Client: What is the target, and where does the binder sit?

Consultant: It is a helix-turn-helix domain-containing protein from Selenomonas. The site combines a helical patch with neighbouring loops, one of which carries a tryptophan.

Client: The target sequence is: MAQSERREAILQALYMRRHDTMGNLAHEFSVSRQTILSDINVLSLDHPEIEIRSGRWGGGVYIKNGFRSDRKYLKPDEKELLVSLRKQLDENQKVIMDGLLKRLAI

The starting design, an 86-residue minibinder, is: MSRREARRIRELLEEIRRALTEEEREYLLWNVDVGDDDDYDDDQFRNDMAEALEDPEERREAVNFLRRYLPPRGAEAFRKLLRLLA

Co-folded model of the target and the binder:
Amino acid sequence: MAQSERREAILQALYMRRHDTMGNLAHEFSVSRQTILSDINVLSLDHPEIEIRSGRWGGGVYIKNGFRSDRKYLKPDEKELLVSLRKQLDENQKVIMDGLLKRLAI
Amino acid sequence: MSRREARRIRELLEEIRRALTEEEREYLLWNVDVGDDDDYDDDQFRNDMAEALEDPEERREAVNFLRRYLPPRGAEAFRKLLRLLA
Repeated sequence: MAQSERREAILQALYMRRHDTMGNLAHEFSVSRQTILSDINVLSLDHPEIEIRSGRWGGGVYIKNGFRSDRKYLKPDEKELLVSLRKQLDENQKVIMDGLLKRLAI
Repeated sequence: MSRREARRIRELLEEIRRALTEEEREYLLWNVDVGDDDDYDDDQFRNDMAEALEDPEERREAVNFLRRYLPPRGAEAFRKLLRLLA
């Protein structure tokens, strides 16, 4: 997965979950905790809603209350449904679906 | 906190460990904020969690961590732990 694609996926995950840990993200994306921290630091430059908290039991990355993405993204189950339905589409329809997924699913 | 209560906390944490699969135990460890400590292991987790549950100032966060991340196989022992701490 390209670095920019991973960063977008991390951002979507944080908006969906409101909080996650560096370790869980590192496992999910098959990268080091250091790589995840670097990604979060880069995302934070353009996303002031991202808060990194310290603490053994509650530490990690949070999306501050009251912030929501202006862009509405698919929920994980909605994405899985659309990916499943894509298999039934003809080639022209697949191009349209891929564009939709690129815009709304990270 | 009494020595008996502290011992019982550690017994219940061991009961939790035994109820979980290796993968589920690793999941718990991934969610502890330990910086770059790639050597953080299950024994360290049990000791840190026991110390946190014994400390009135840290106890709430430790309990909330378990509520959030403990897989369902650990739920019975966790309920016993909650009754002990009540």

How are mutations judged?

Consultant: Each step is compared with the working design, the best so far. All structures are modelled, and all binding effects are predicted from them rather than measured.

Client: Take N31D. Binder N31 hydrogen-bonds to target T21 and rests against it.

Consultant: Predicted affinity falls sharply, and the model finds no reliable binding pose. Aspartate keeps the shape but adds a charge and cannot donate a hydrogen bond, so this spot probably needs the neutral amide.

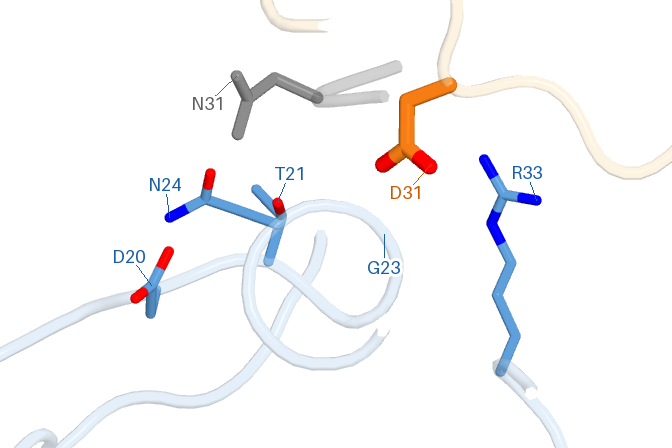
N31D overlaid on the earlier pose near T21 and N24, with the old side chain gray, the new one orange and target residues blue. Each close-up shows one of several predicted models, with close polar atoms joined by dashes; the text counts only contacts that most of the models share.

Client: What about E58W with E61F? Both glutamates lie against target W57, and E58 hydrogen-bonds to it.

Consultant: The pair brings a large predicted loss, with no dependable pose. Two bulky rings may crowd W57, though neither can be blamed alone.

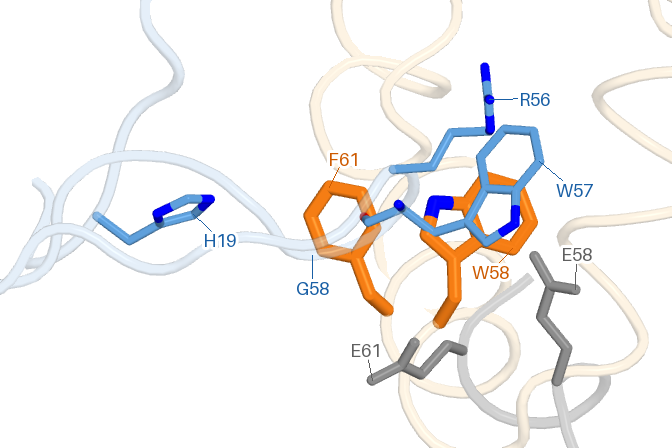
E58W and E61F overlaid on the earlier pose, by target R56, W57 and G58.

Client: Binder F65 also leans on target W57. What does F65Y do?

Consultant: Predicted affinity is about the same. Tyrosine still meets W57, suggesting that the ring does the work and the hydroxyl is tolerated.

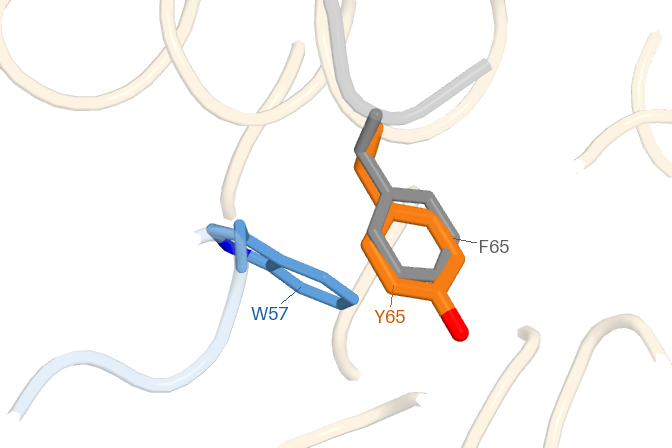
F65Y beside target W57.

Client: And D38E, where binder D38 forms a salt bridge with target R33?

Consultant: There is no real predicted change. The glutamate makes no lasting target contact, so that bridge appears dispensable.

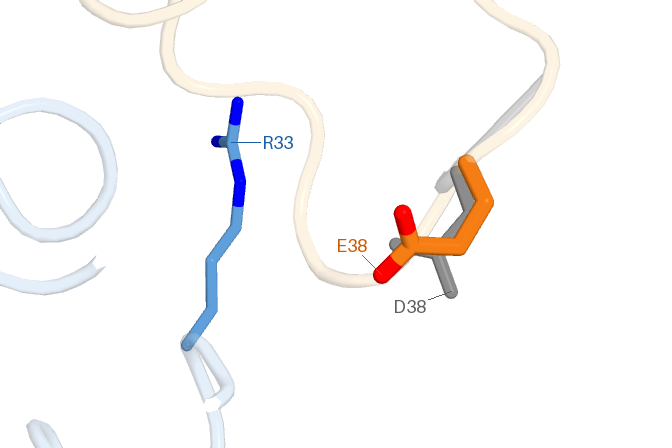
D38E with target R33.

Client: How about Y27L with D33L? Binder Y27 grazes target N24, while binder D33 lies against G55 and R56 and pairs its backbone with that of R56.

Consultant: The design is predicted to bind far worse, and its placement becomes uncertain. Leucine may suit the polar loop contact poorly, but losing the tyrosine could also matter.

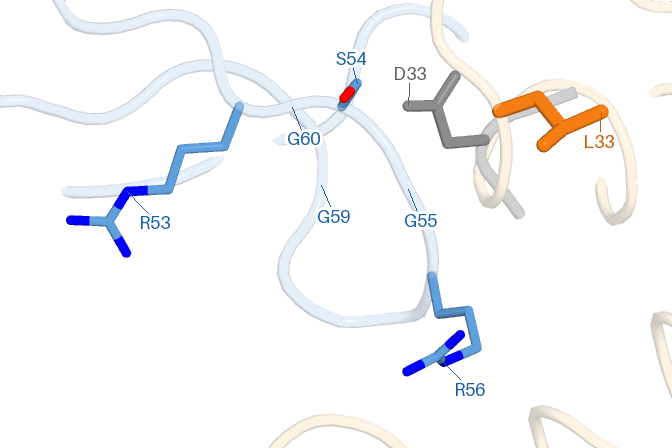
D33L near target G55, R56, G59 and G60.

Client: Binder R68 touches target H19 and hydrogen-bonds to it. What follows from R68K?

Consultant: Predicted affinity holds steady. Lysine keeps the hydrogen bond, although binder Y69 loses its own to H19. Either long, basic donor seems adequate.

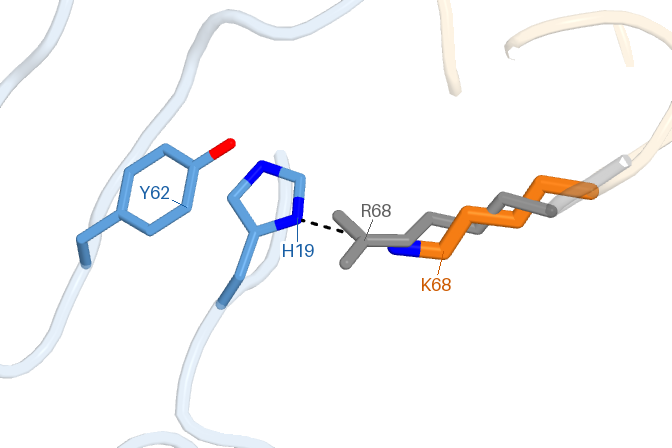
R68K with target H19 and Y62.

Client: What of F65A, at the ring that rests on target W57?

Consultant: By the model, it is much less likely to bind, and no clear pose emerges. A methyl group presumably leaves a hollow beside the tryptophan.

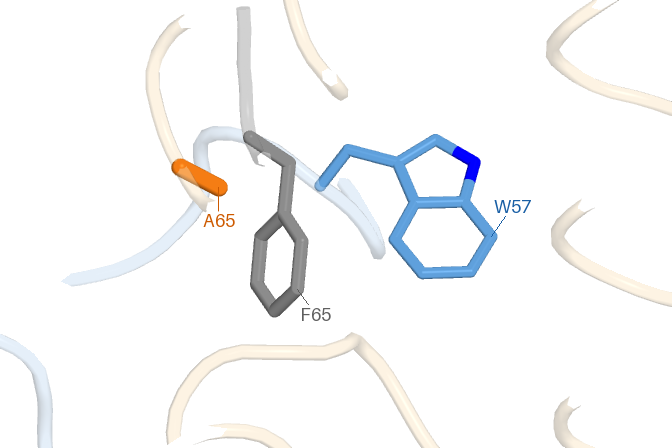
F65A overlaid on the earlier pose, next to target W57.

Client: Binder R68 and Y69 both hydrogen-bond to target H19. What happens with R68W and Y69R?

Consultant: Predicted affinity decreases. W68 finds no stable contact, R69 only brushes H19 and W57, and binder N31 shifts from target T21 to N24. Losing the bonds to H19 is a plausible cause, but the mutations are not separated.

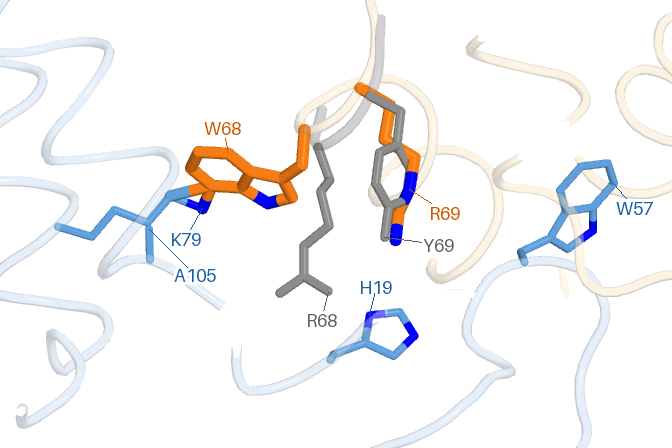
R68W and Y69R near target H19 and W57, with the old binder overlaid on the new pose.

Client: And F65L, again changing the ring against target W57?

Consultant: That gives a predicted loss, without a trustworthy pose. Leucine costs less than alanine, while tyrosine is tolerated, so a flat aromatic face seems to matter beyond greasiness alone.

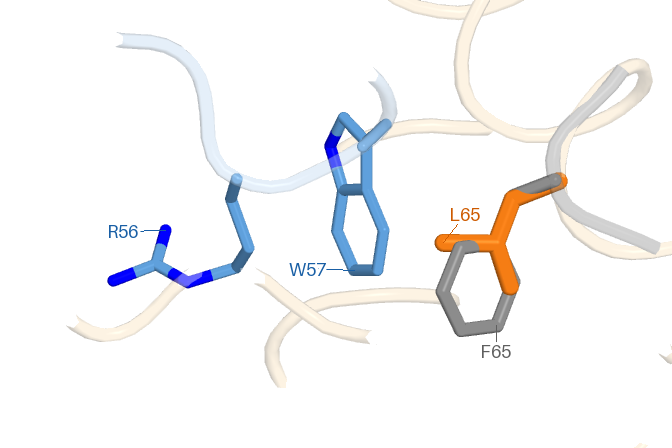
F65L with target R56 and W57.

Client: Binder W30 lies over target G23 and H27. How does W30Y fare?

Consultant: It is predicted to bind about as well. Tyrosine covers the same residues, hydrogen-bonds to H27 and makes backbone-mediated bonds with T21 and N24. The added bonds may merely offset the smaller ring.

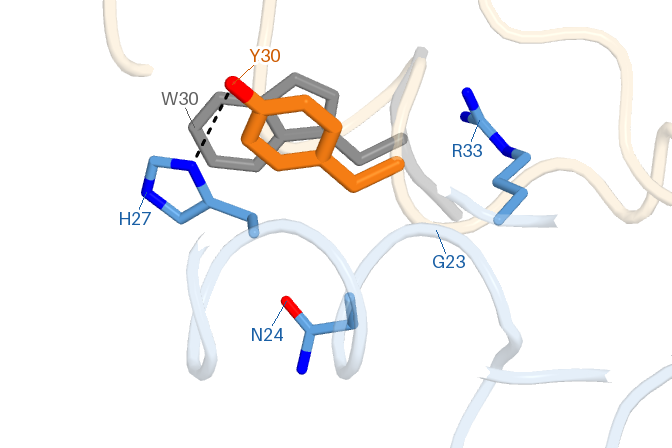
W30Y among target G23, N24, H27 and R33.

Client: What about F45I? Binder F45 sits against target W57.

Consultant: Predicted affinity falls. Isoleucine still reaches W57, but binder E61 no longer does, and the D38 bridge to target R33 goes. A branched side chain probably supports the pocket less well than a ring.

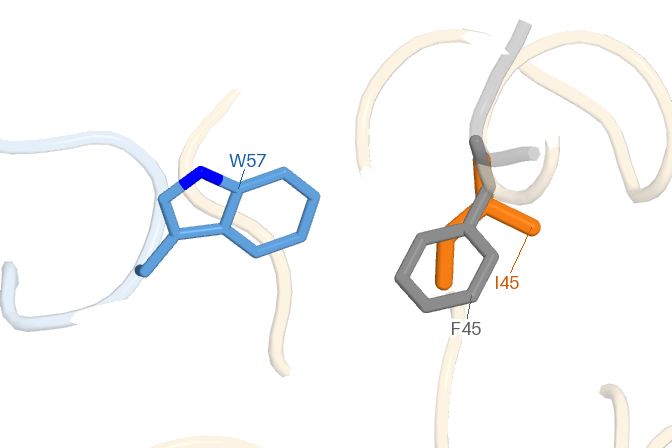
F45I beside target W57.

Client: Suppose F45I comes with A62G. Binder F45 presses on target W57, which A62 hardly reaches.

Consultant: This is also a predicted loss, now with no settled pose. Glycine may loosen the helix, but F45I is unfavourable by itself, so the part played by A62G is unclear.

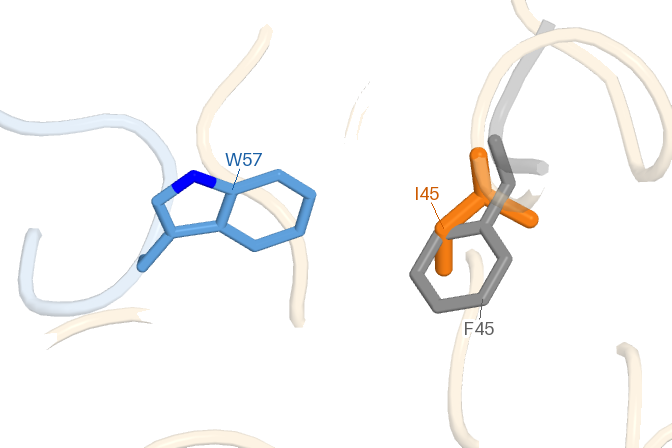
F45I, from the pair with A62G, next to target W57.

Client: Consider D48A with E61M. Binder D48 touches target R56 and W57 and forms a salt bridge with R56, while E61 touches W57.

Consultant: Predicted affinity rises, and this becomes the working design. A48 still contacts R56 and W57, M61 meets W57 and G58, and binder Y27 engages target N24 and H27. Replacing two acids with nonpolar groups probably suits the tryptophan, though this step cannot divide the credit.

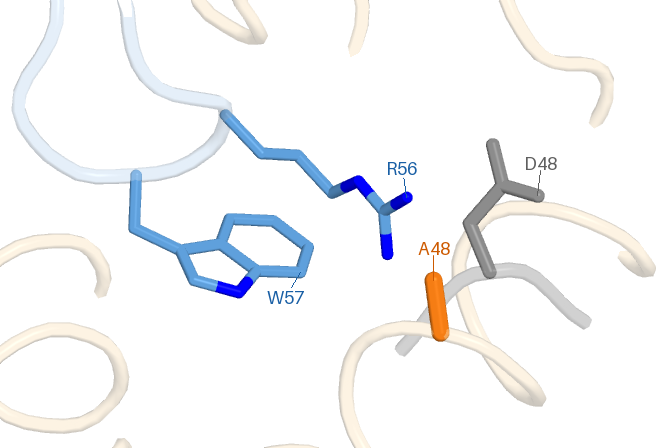
D48A with target R56 and W57.

Client: Binder M61 now rests on target W57 and G58. What does M61D do?

Consultant: The variant is predicted to bind worse. Aspartate keeps W57 but misses G58, and binder Y27 loses its contacts. A short, charged group seems a poorer cover for this surface.

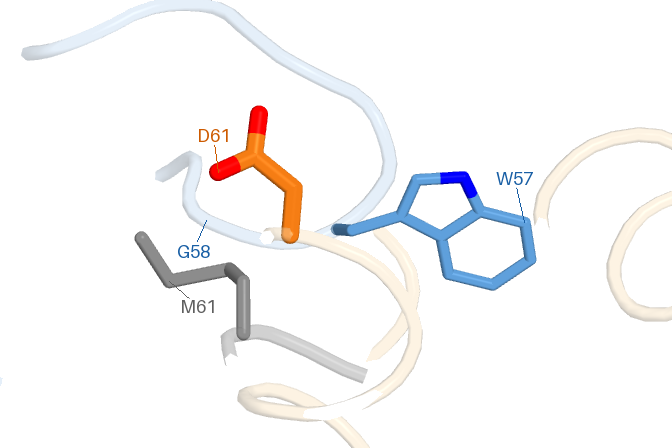
M61D by target W57 and G58.

Client: And A48D, where binder A48 touches target R56 and W57?

Consultant: Predicted affinity decreases steeply. The salt bridge to R56 returns, while binder Y27 again disengages. This reversal isolates position 48: with M61 present, alanine is strongly favoured, perhaps because shielding a carboxylate from water beside W57 costs more than the bridge repays.

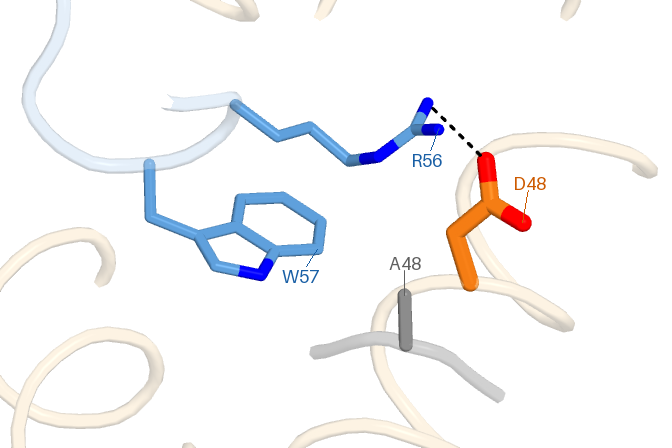
A48D with target R56 and W57.

Client: What about A52I with A62W? Binder A52 contacts target W57, and A62 just skims it.

Consultant: The model makes binding far less likely and offers no convincing pose. One or both larger side chains probably take up room that W57 needs.

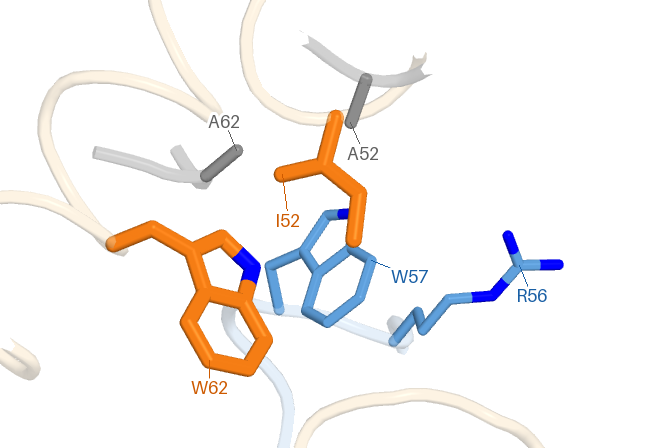
A52I and A62W overlaid on the earlier pose, near target R56 and W57.

Client: In the working design, binder W30 lies against target R33. How does W30R fare?

Consultant: It yields a predicted gain and is carried forward. R30 lies along G23 and H27, with a backbone-mediated hydrogen bond to target R33. Binder D33 bonds to the G60 backbone, and V34 and D36 meet target R33 and Q34, although Y27 lets go. A flexible side chain may let the adjoining binder loop settle better than either ring does.

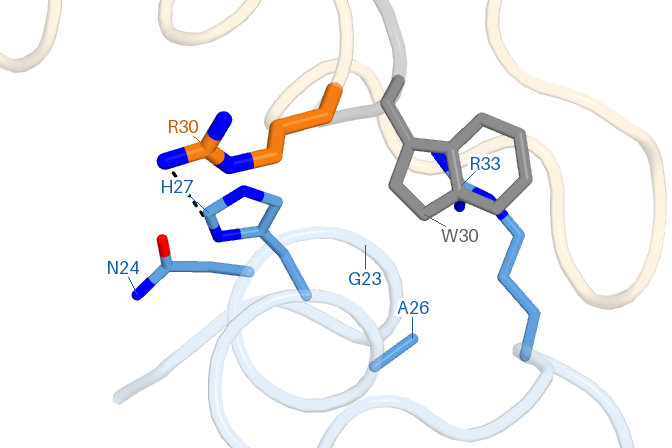
W30R among target G23, N24, H27 and R33.

Client: What of D33E with Y69R? Binder D33 touches target R56 and G59 and bonds to the backbones of R56 and G60, while Y69 hydrogen-bonds to H19.

Consultant: Predicted affinity falls. E33 keeps the R56 pairing but trades the G60 bond for one to the M22 backbone. R69 scarcely reaches H19 and D20, and binder R68 no longer rests on H19. Both pairs containing Y69R bring predicted losses, which suggests a weaker hold on H19 without isolating the cause.

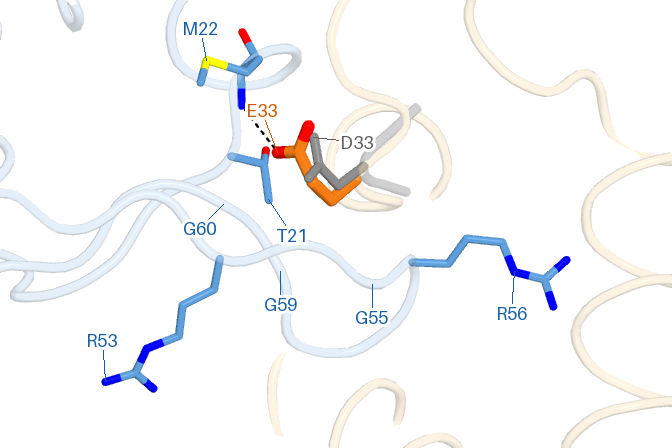
D33E near target M22, R56, G59 and G60.

Client: Which design comes out best overall?

Consultant: The one carrying W30R, D48A and E61M. It is predicted to bind far better than the start, with a confidently modelled interface.

Its sequence is: MSRREARRIRELLEEIRRALTEEEREYLLRNVDVGDDDDYDDDQFRNAMAEALEDPEERRMAVNFLRRYLPPRGAEAFRKLLRLLA

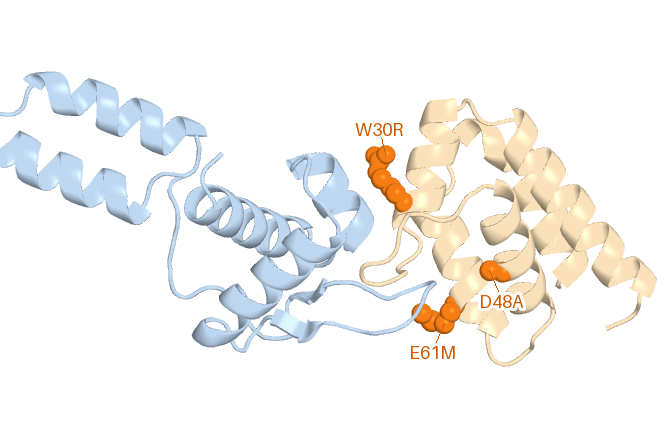
The final complex, with the target pale blue, the binder pale orange and the side chains that differ from the start as orange spheres.

Client: So what does this target want from a binder?

Consultant: The predictions favor a nonpolar pocket around target W57, built from binder F45, A48, M49, A52 and F65. That means aromatic rings at 45 and 65, alanine at 48 and probably a small residue at 52. Methionine beats aspartate at 61, although it makes no clear target contact in the final model.

Around that pocket, they favor arginine at binder position 30 over target G23 and H27, a neutral amide at 31 for T21, and a loop pairing its backbone with R56. Target H19 appears to suit a long, basic donor at 68 with tyrosine at 69.

They argue against aspartate at 31, 48 or 61, non-aromatic replacements for the pocket's rings, and paired bulky additions around W57. A salt bridge is not in itself a reason to keep an acid, since the design is predicted to bind better without the one at 48.